# Shaping a nanobody against an RTX calcium-binding protein

We start with a nanobody of 118 residues, placed against an RTX toxin hemolysin-type calcium-binding protein from Hyphomicrobiales.

Here is the starting design: QVQLVETGGGLVQAGGSLRLSCATSGFTSSYGYRGWYRQAPGKERELVASIFSSGITDYADSVKGRFTISRDNAKNTISLEMNSLKPDDTAVYYCNIRDVFDPDYENWGQGTQVTVSS

And here is the target, possibly one domain of the full protein: MKECSTKYQAAKGDGSAKDKKWNDFRAKFCGADAAAADKEDEADVAKTTDKEPEKATTAAPKSVKFPKAIDKKYSSEAPAKGRLHTCVDAYHAAKDAGSLGDLKWIQKGGGYWSLCNSSIKAAG

Folding the sequences together gives this model.
């Protein structure tokens, strides 16, 4: 909601939401910004290779779950690819559940990919 | 306790069709893999088809275009429609569920025999 509030103030400044109340603006316009952010995030997922990500420097959020092993679906792949593919599946599961909060696939200090990769390696 | 029960196996002529069904009961994860594996005599158990909680499916190369996995969350069932069956499809077919976040949470059915005669 903070991002949506910022966009509302900007829209009031350029006149595009001048006559609109906050609730009407939120209902109409915040879905589009969320979709654009998700599209960018999924593009980052698609670009990720099996190269080791930079190690996370921040603690994993307590509310976010990570796999503890390479899924057996990927057991015939090289370990780095198996970790990546397992983490992509886990990321999408967490996103569908709404349990990621603000955590992106890649972000400064450690996104889902780097945290997930570390979770699998620490268990193994 | 989680239980998985397979039905629908049997004897069928090459080129024929079968539909396997797996009834699930007990507590199961909403987010994870559900799938079918098979094991022919003297061979390792192999993945046939899987369906992820998002609906994304994956198939072994040997069954692509012939088999279709589906799930019905209201009935807690997982189905495998098998068409254009070949003698090489002869195996015991196992239903499997597992949690994407917990590799120790995995459950198997008892298996159902599929035999494809030439």
């Amino acid at each position: 909601m903070k991002e949506c509030s910022t966009k509302y103030q900007a829209a009031k400044g350029d006149g595009s939401a001048k006559d609109k109340k906050w609730n009407d603006f939120r209902a109409k316009f915040c879905g589009a910004d969320a979709a654009a952010a998700d599209k960018e995030d999924e593009a980052d997922v698609a670009k990720t290779t099996d190269k080791e990500p930079e190690k996370a420097t921040t603690a994993a959020p307590k509310s976010v779950k990570f796999p503890k092993a390479i899924d057996k679906k990927y057991s015939s792949e090289a370990p780095a690819k198996g970790r990546l593919h397992t983490c992509v599946d886990a990321y999408h599961a967490a996103k569908d559940a709404g349990s990621l909060g603000d955590l992106k696939w890649i972000q400064k200090g450690g996104g889902y990919w780097s945290l997930c990769n570390s979770s699998i390696k620490a268990a193994g | 306790q989680v239980q998985l029960v397979e039905t629908g196996g049997g004897l069928v002529q090459a080129g024929g069709s079968l539909r396997l069904s797996c009834a699930t009961s007990g507590f199961t994860s909403s987010y994870g893999y559900r799938g079918w594996y098979r094991q022919a005599p003297g061979k390792e158990r192999e993945l046939v088809a899987s369906i992820f909680s998002s609906g994304i499916t994956d198939y072994a190369d040997s069954v692509k275009g012939r088999f279709t996995i589906s799930r019905d969350n209201a009935k807690n069932t997982i189905s495998l429609e098998m068409n254009s069956l070949k003698p090489d499809d002869t195996a015991v077919y196992y239903c499997n569920i597992r949690d994407v976040f917990d590799p120790d949470y995995e459950n198997w059915g008892q298996g159902t025999q599929v035999t494809v005669s030439s």

Every structure is computed, and every effect rests on a model's rating of the interface, not on measurement. Numbering is sequential along each chain, with no antibody scheme.

The binder sits along a target helix. Its Y33 and F52 meet target D89, while its V100, F101 and Y31 cover an alanine-rich face running from A90 to A97. Beside the helix lies a charged target loop, whose D71, K72 and K73 form salt bridges with binder R98, E106 and D58, respectively.

We compare each variant with the parent sequence, meaning the best design so far. All substitutions are in the binder.

## CDR3 and position 33

First come R98F and V100A together: predicted binding is far down against the parent sequence. In the parent, R98 pairs with target D71 and V100 rests against target D89 and A90. The variant cannot be placed reliably. Losing the charge or the nonpolar bulk could be responsible, and this pair cannot separate them.

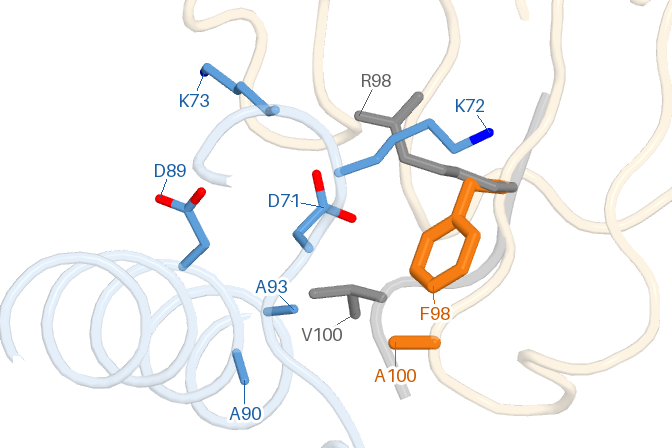
R98F and V100A are laid onto the parent's pose near target D71, D89 and A90, with old side chains gray, new ones orange and target residues blue. Throughout, dashed lines are the polar contacts of just the one model drawn; only those that persist from model to model count as bonds in the text.

In the predictions, Y33T appears roughly neutral, so we keep the parent. Threonine gives up the tyrosine's contact with target D71 and its hydrogen bond to D89. Elsewhere, binder F101 loses target A93 and A94, while binder Y31 gains K65 and A94 and binder S53 bonds to D96. These changes may offset one another.

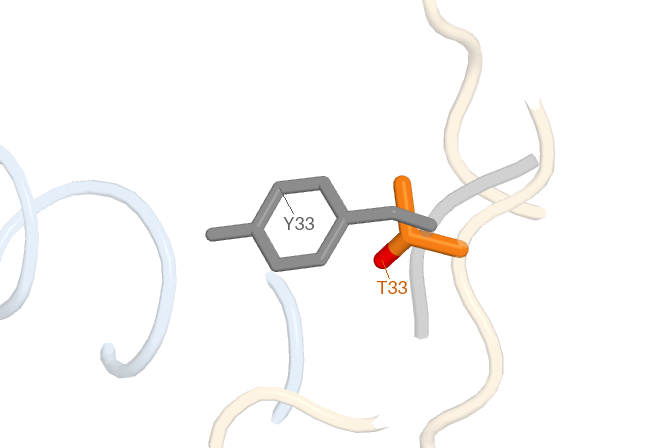
Y33T is shown with the old binder laid onto the new pose, and no target residue near enough to draw.

The F101E variant is predicted to engage the target far less strongly than the parent sequence. The phenylalanine lies among target K65, F66, A90, A93 and A94; with glutamate, no dependable pose emerges. Presumably this largely nonpolar patch suits a ring much better than a carboxylate, which is costly to remove from water.

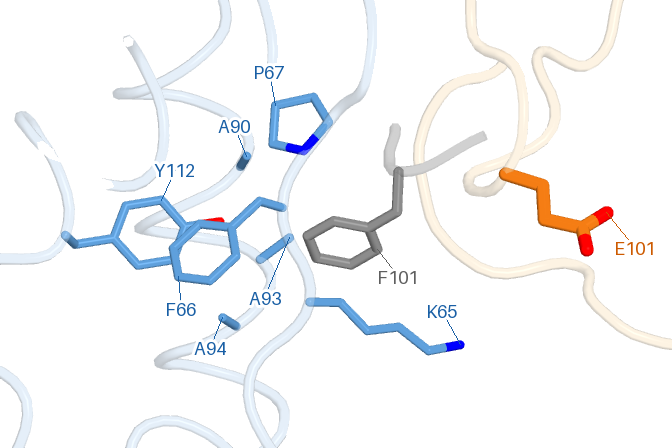
F101E is laid onto the parent's pose beside target K65, F66, A90, A93 and A94.

What Y33L does to predicted binding is improve it, and this becomes the parent sequence. Leucine gives up the hydrogen bond to target D89 and only grazes D89 and K73. The binder shifts: its D58 loses the salt bridge to K73, while its Y31 reaches target K65 and A94 and bonds to S99. The benefit may come from that reseating more than from leucine's own contacts.

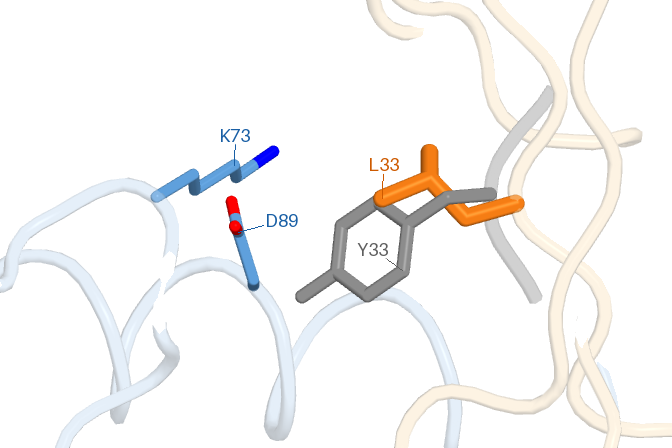
Y33L is shown near target K73 and D89, with the old binder laid onto the new pose.

## CDR1 and CDR2 along the helix

Now S30K with G32P: predicted binding is up, and both substitutions join the parent sequence. The serine only brushes target A93 and A97, whereas lysine settles against A97. Position 32 makes no lasting contact either way, and the hydrogen bonds from binder Y31 and S53 to target S99 and D96 drop out. Proline may stiffen the loop, but we cannot credit either substitution alone.

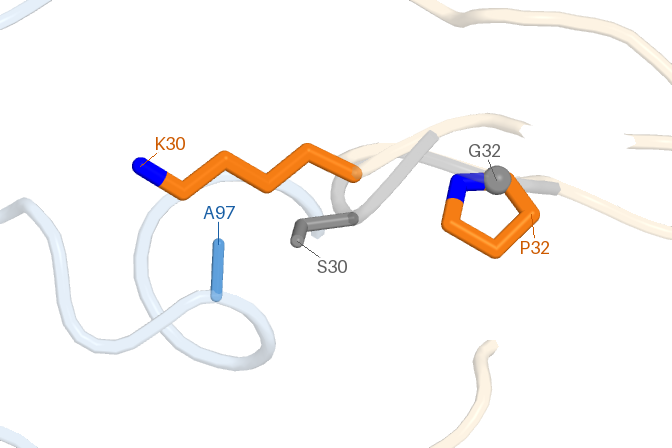
S30K and G32P are shown with target A97.

By the computation, Y31A appears to compromise binding severely. The tyrosine spans target K65, A93, A94 and A97, and with alanine the binder's placement becomes uncertain. Small target side chains leave room for a broad ring, which a methyl group probably cannot replace.

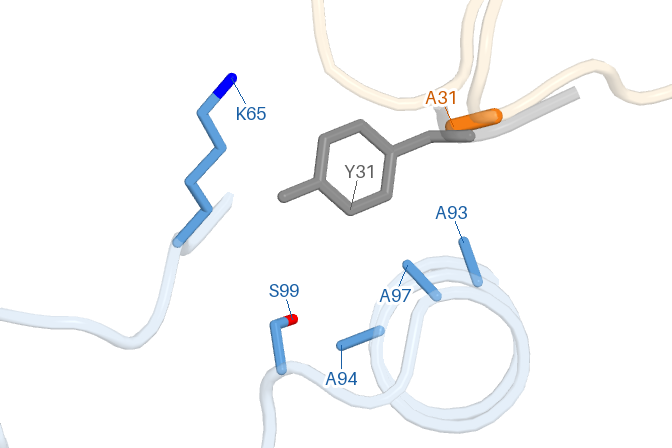
Y31A is shown beside target K65, A93, A94 and A97.

The F52V variant is expected to engage the target less strongly than the parent sequence. Phenylalanine covers target D89, H92 and A93, while valine merely skims D96. Binder Y37 and L47 gain contact with target K73, and binder Y31 bonds to S99, but that apparently does not repay the loss on the helix.

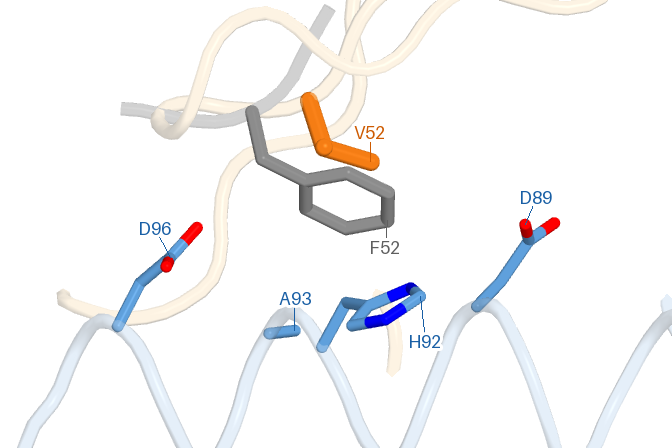
F52V is shown with target D89, H92, A93 and D96.

What L33S does to modelled binding is reduce it. Leucine's light touch on target K73 and D89 shrinks to K73 alone. So small a change in contacts does not really explain the result.

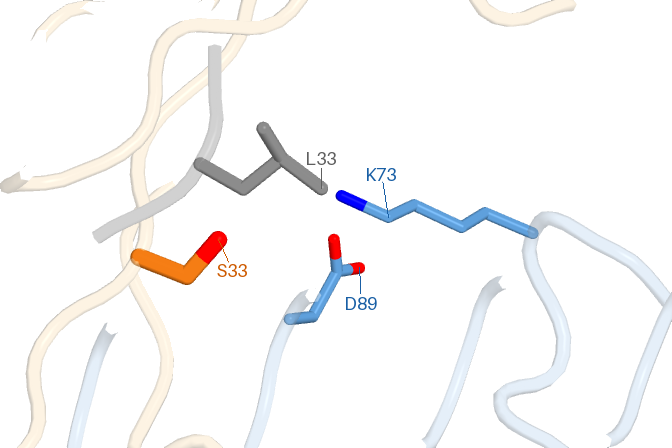
L33S is shown near target K73 and D89.

Next, Y31K with F52L: predicted binding is far below the parent's. Both rings leave the target helix, and there is no trustworthy pose to inspect. The alanine result makes position 31 a suspect, though either substitution could contribute.

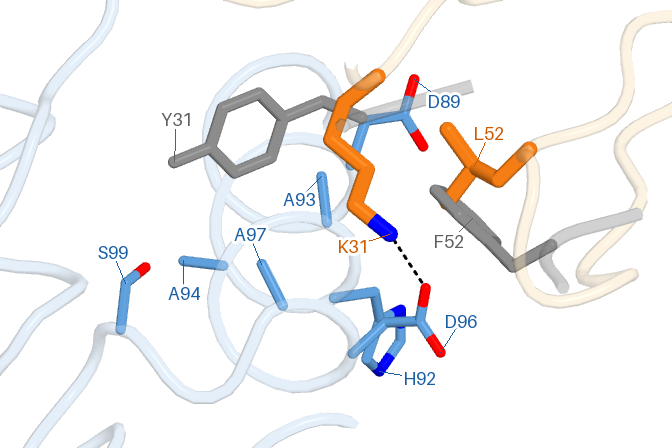
Y31K and F52L are shown along target D89, H92, A93, A94 and A97.

In the model, Y31V appears to weaken binding greatly. Again the binder has no reliable placement once the ring over target K65 and the alanines is gone. Valine is nonpolar, so that property alone seems insufficient; reach and a flat face probably matter.

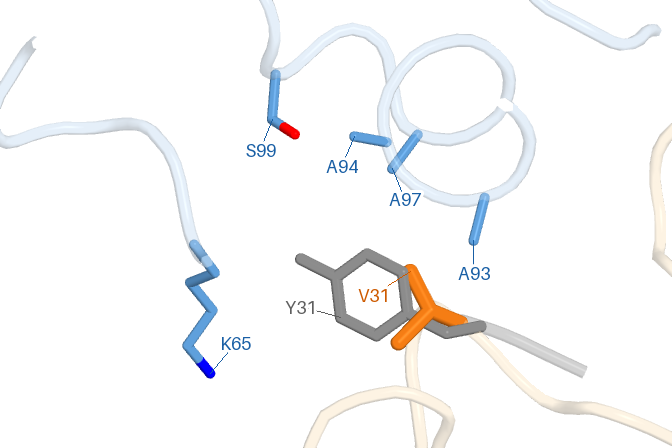
Y31V is shown beside target K65, A93, A94 and A97.

The variant with F52Y and I56N is predicted to engage less strongly than the parent sequence. Tyrosine keeps target D89 and H92 and adds a hydrogen bond to D89, but loses A93. At position 56, isoleucine's packing against H92 gives way to glancing contacts with target E42 and H92. An added hydrogen bond does not guarantee a gain, and either substitution may carry the cost.

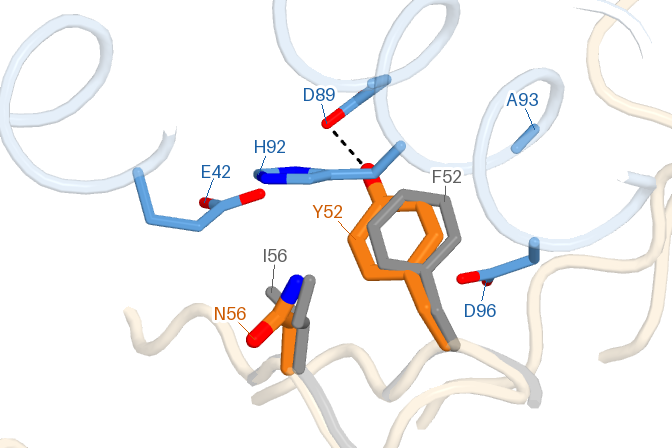
F52Y and I56N are shown with target E42, D89, H92 and A93.

## The target's charged loop

What R98V does to predicted binding is reduce it sharply. In the parent, arginine bridges to target D71 despite the nearby positive charge of target K73. With valine, the model finds no convincing arrangement. This substitution stands alone, so it points to the arginine, and probably its salt bridge, as an anchor.

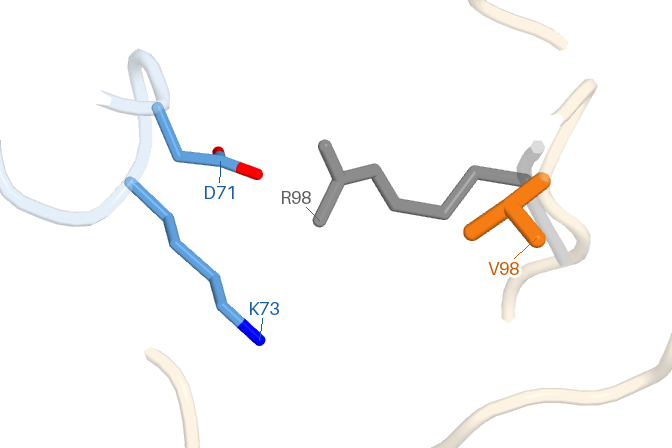
R98V is laid onto the parent's pose beside target D71 and K73.

## The helix from D89 to A97

Take F52W: computed binding is far down against the parent sequence. Tryptophan meets the same target residues as phenylalanine, namely D89, H92 and A93, so the contacts do not explain the drop. The larger ring may fit awkwardly.

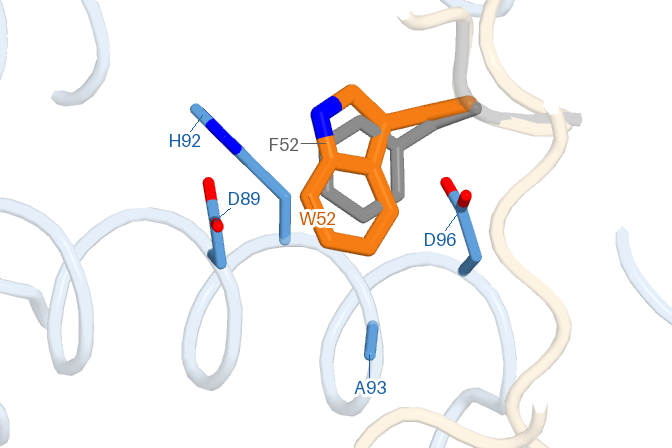
F52W is shown near target D89, H92 and A93, with the old binder laid onto the new pose.

In the predictions, F52N with V100L appears to compromise binding badly. Position 52 loses its hold on the helix, and leucine meets target D89 and A90 where valine meets A90 and A93. Binder L47 and S50 gain target K73, but binder K30, Y31 and S53 lose contacts along the helix. From this variant alone, we cannot assign the loss.

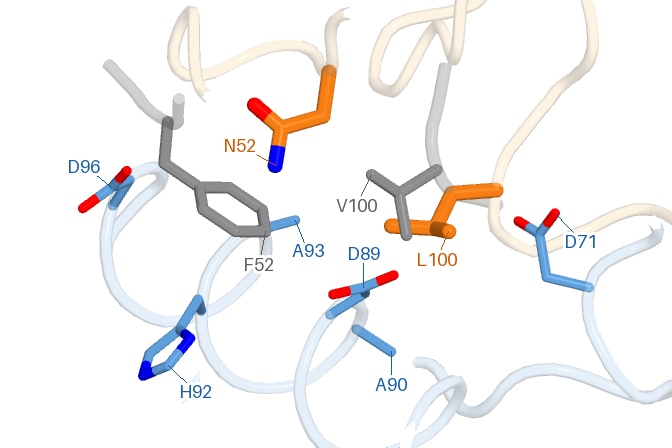
F52N and V100L are shown with target D89, A90, H92 and A93.

The variant with Y31T and S54G is expected to engage far less strongly than the parent sequence. Of the tyrosine's partners, threonine keeps only target A93, and binder K30 loses A97. Position 54 still bonds to target D96, now through its backbone. The missing ring is the likelier cause, given the other variants at 31, though glycine's effect is not isolated.

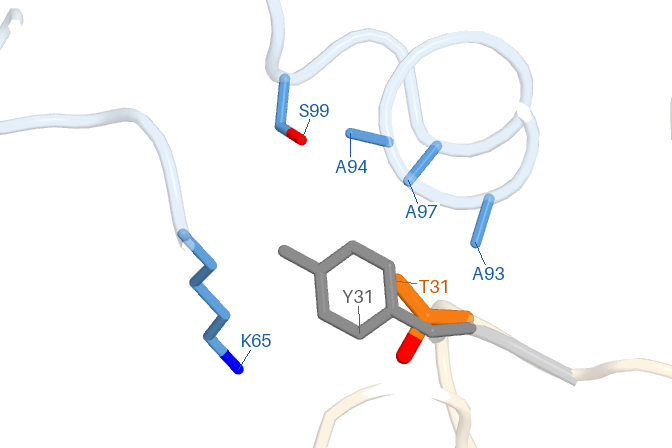
Y31T is shown beside target K65, A93, A94 and A97.

What F52N alone does to predicted binding is improve it, and we carry it forward. Asparagine gives up target A93 but stays against D89 and H92, hydrogen bonding to both. Binder Y31 bonds to target S99, and binder L33 and L47 meet K73, although binder S53 and S54 lose their bonds to D96 and binder I56 leaves H92. A compact amide plausibly suits this polar spot. The comparison also implicates V100L in the earlier pair's drop, at least alongside N52.

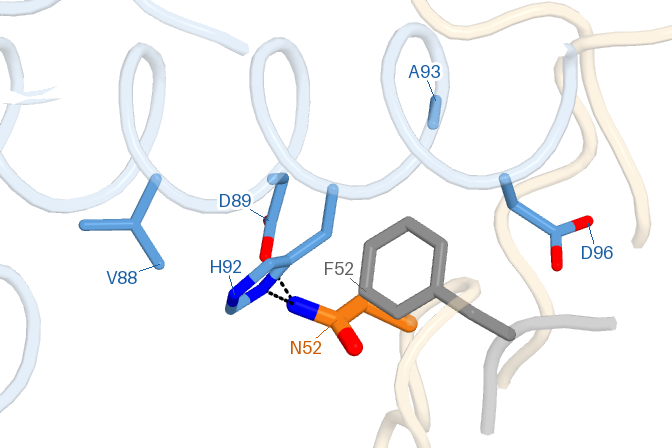
F52N is shown with target V88, D89, H92, A93 and D96.

## The whole interface

The best design carries S30K, G32P, Y33L and F52N. It is predicted to bind far better than the start, and its interface is modelled with confidence.

Here is its sequence: QVQLVETGGGLVQAGGSLRLSCATSGFTSKYPLRGWYRQAPGKERELVASINSSGITDYADSVKGRFTISRDNAKNTISLEMNSLKPDDTAVYYCNIRDVFDPDYENWGQGTQVTVSS

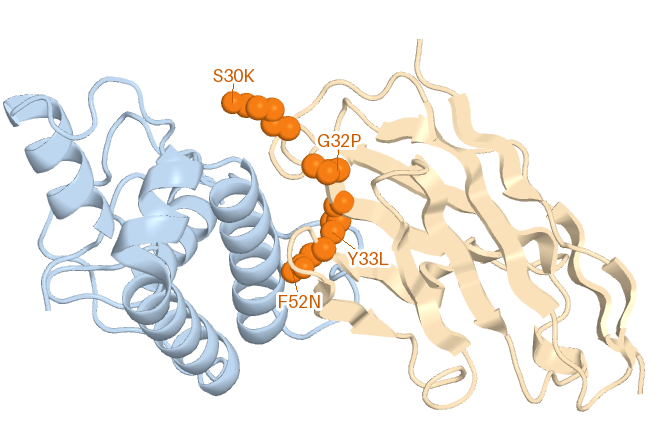
The final complex shows the target in pale blue and the binder in pale orange, with side chains that differ from the start as orange spheres.

So what does this target want? The predictions favor aromatic rings over the helix's alanine-rich face, with tyrosine at binder position 31 and phenylalanine at 101, plus arginine at 98 to pair with target D71. At binder position 52 they favor asparagine, facing target D89 and H92, accompanied by valine at 100. Leucine is the preferred residue of those tried at 33, and K30 with P32 is favored as a pair.

They argue against small side chains at 31, glutamate at 101, removing the arginine at 98, serine at 33, valine or tryptophan at 52, and leucine at 100 alongside N52.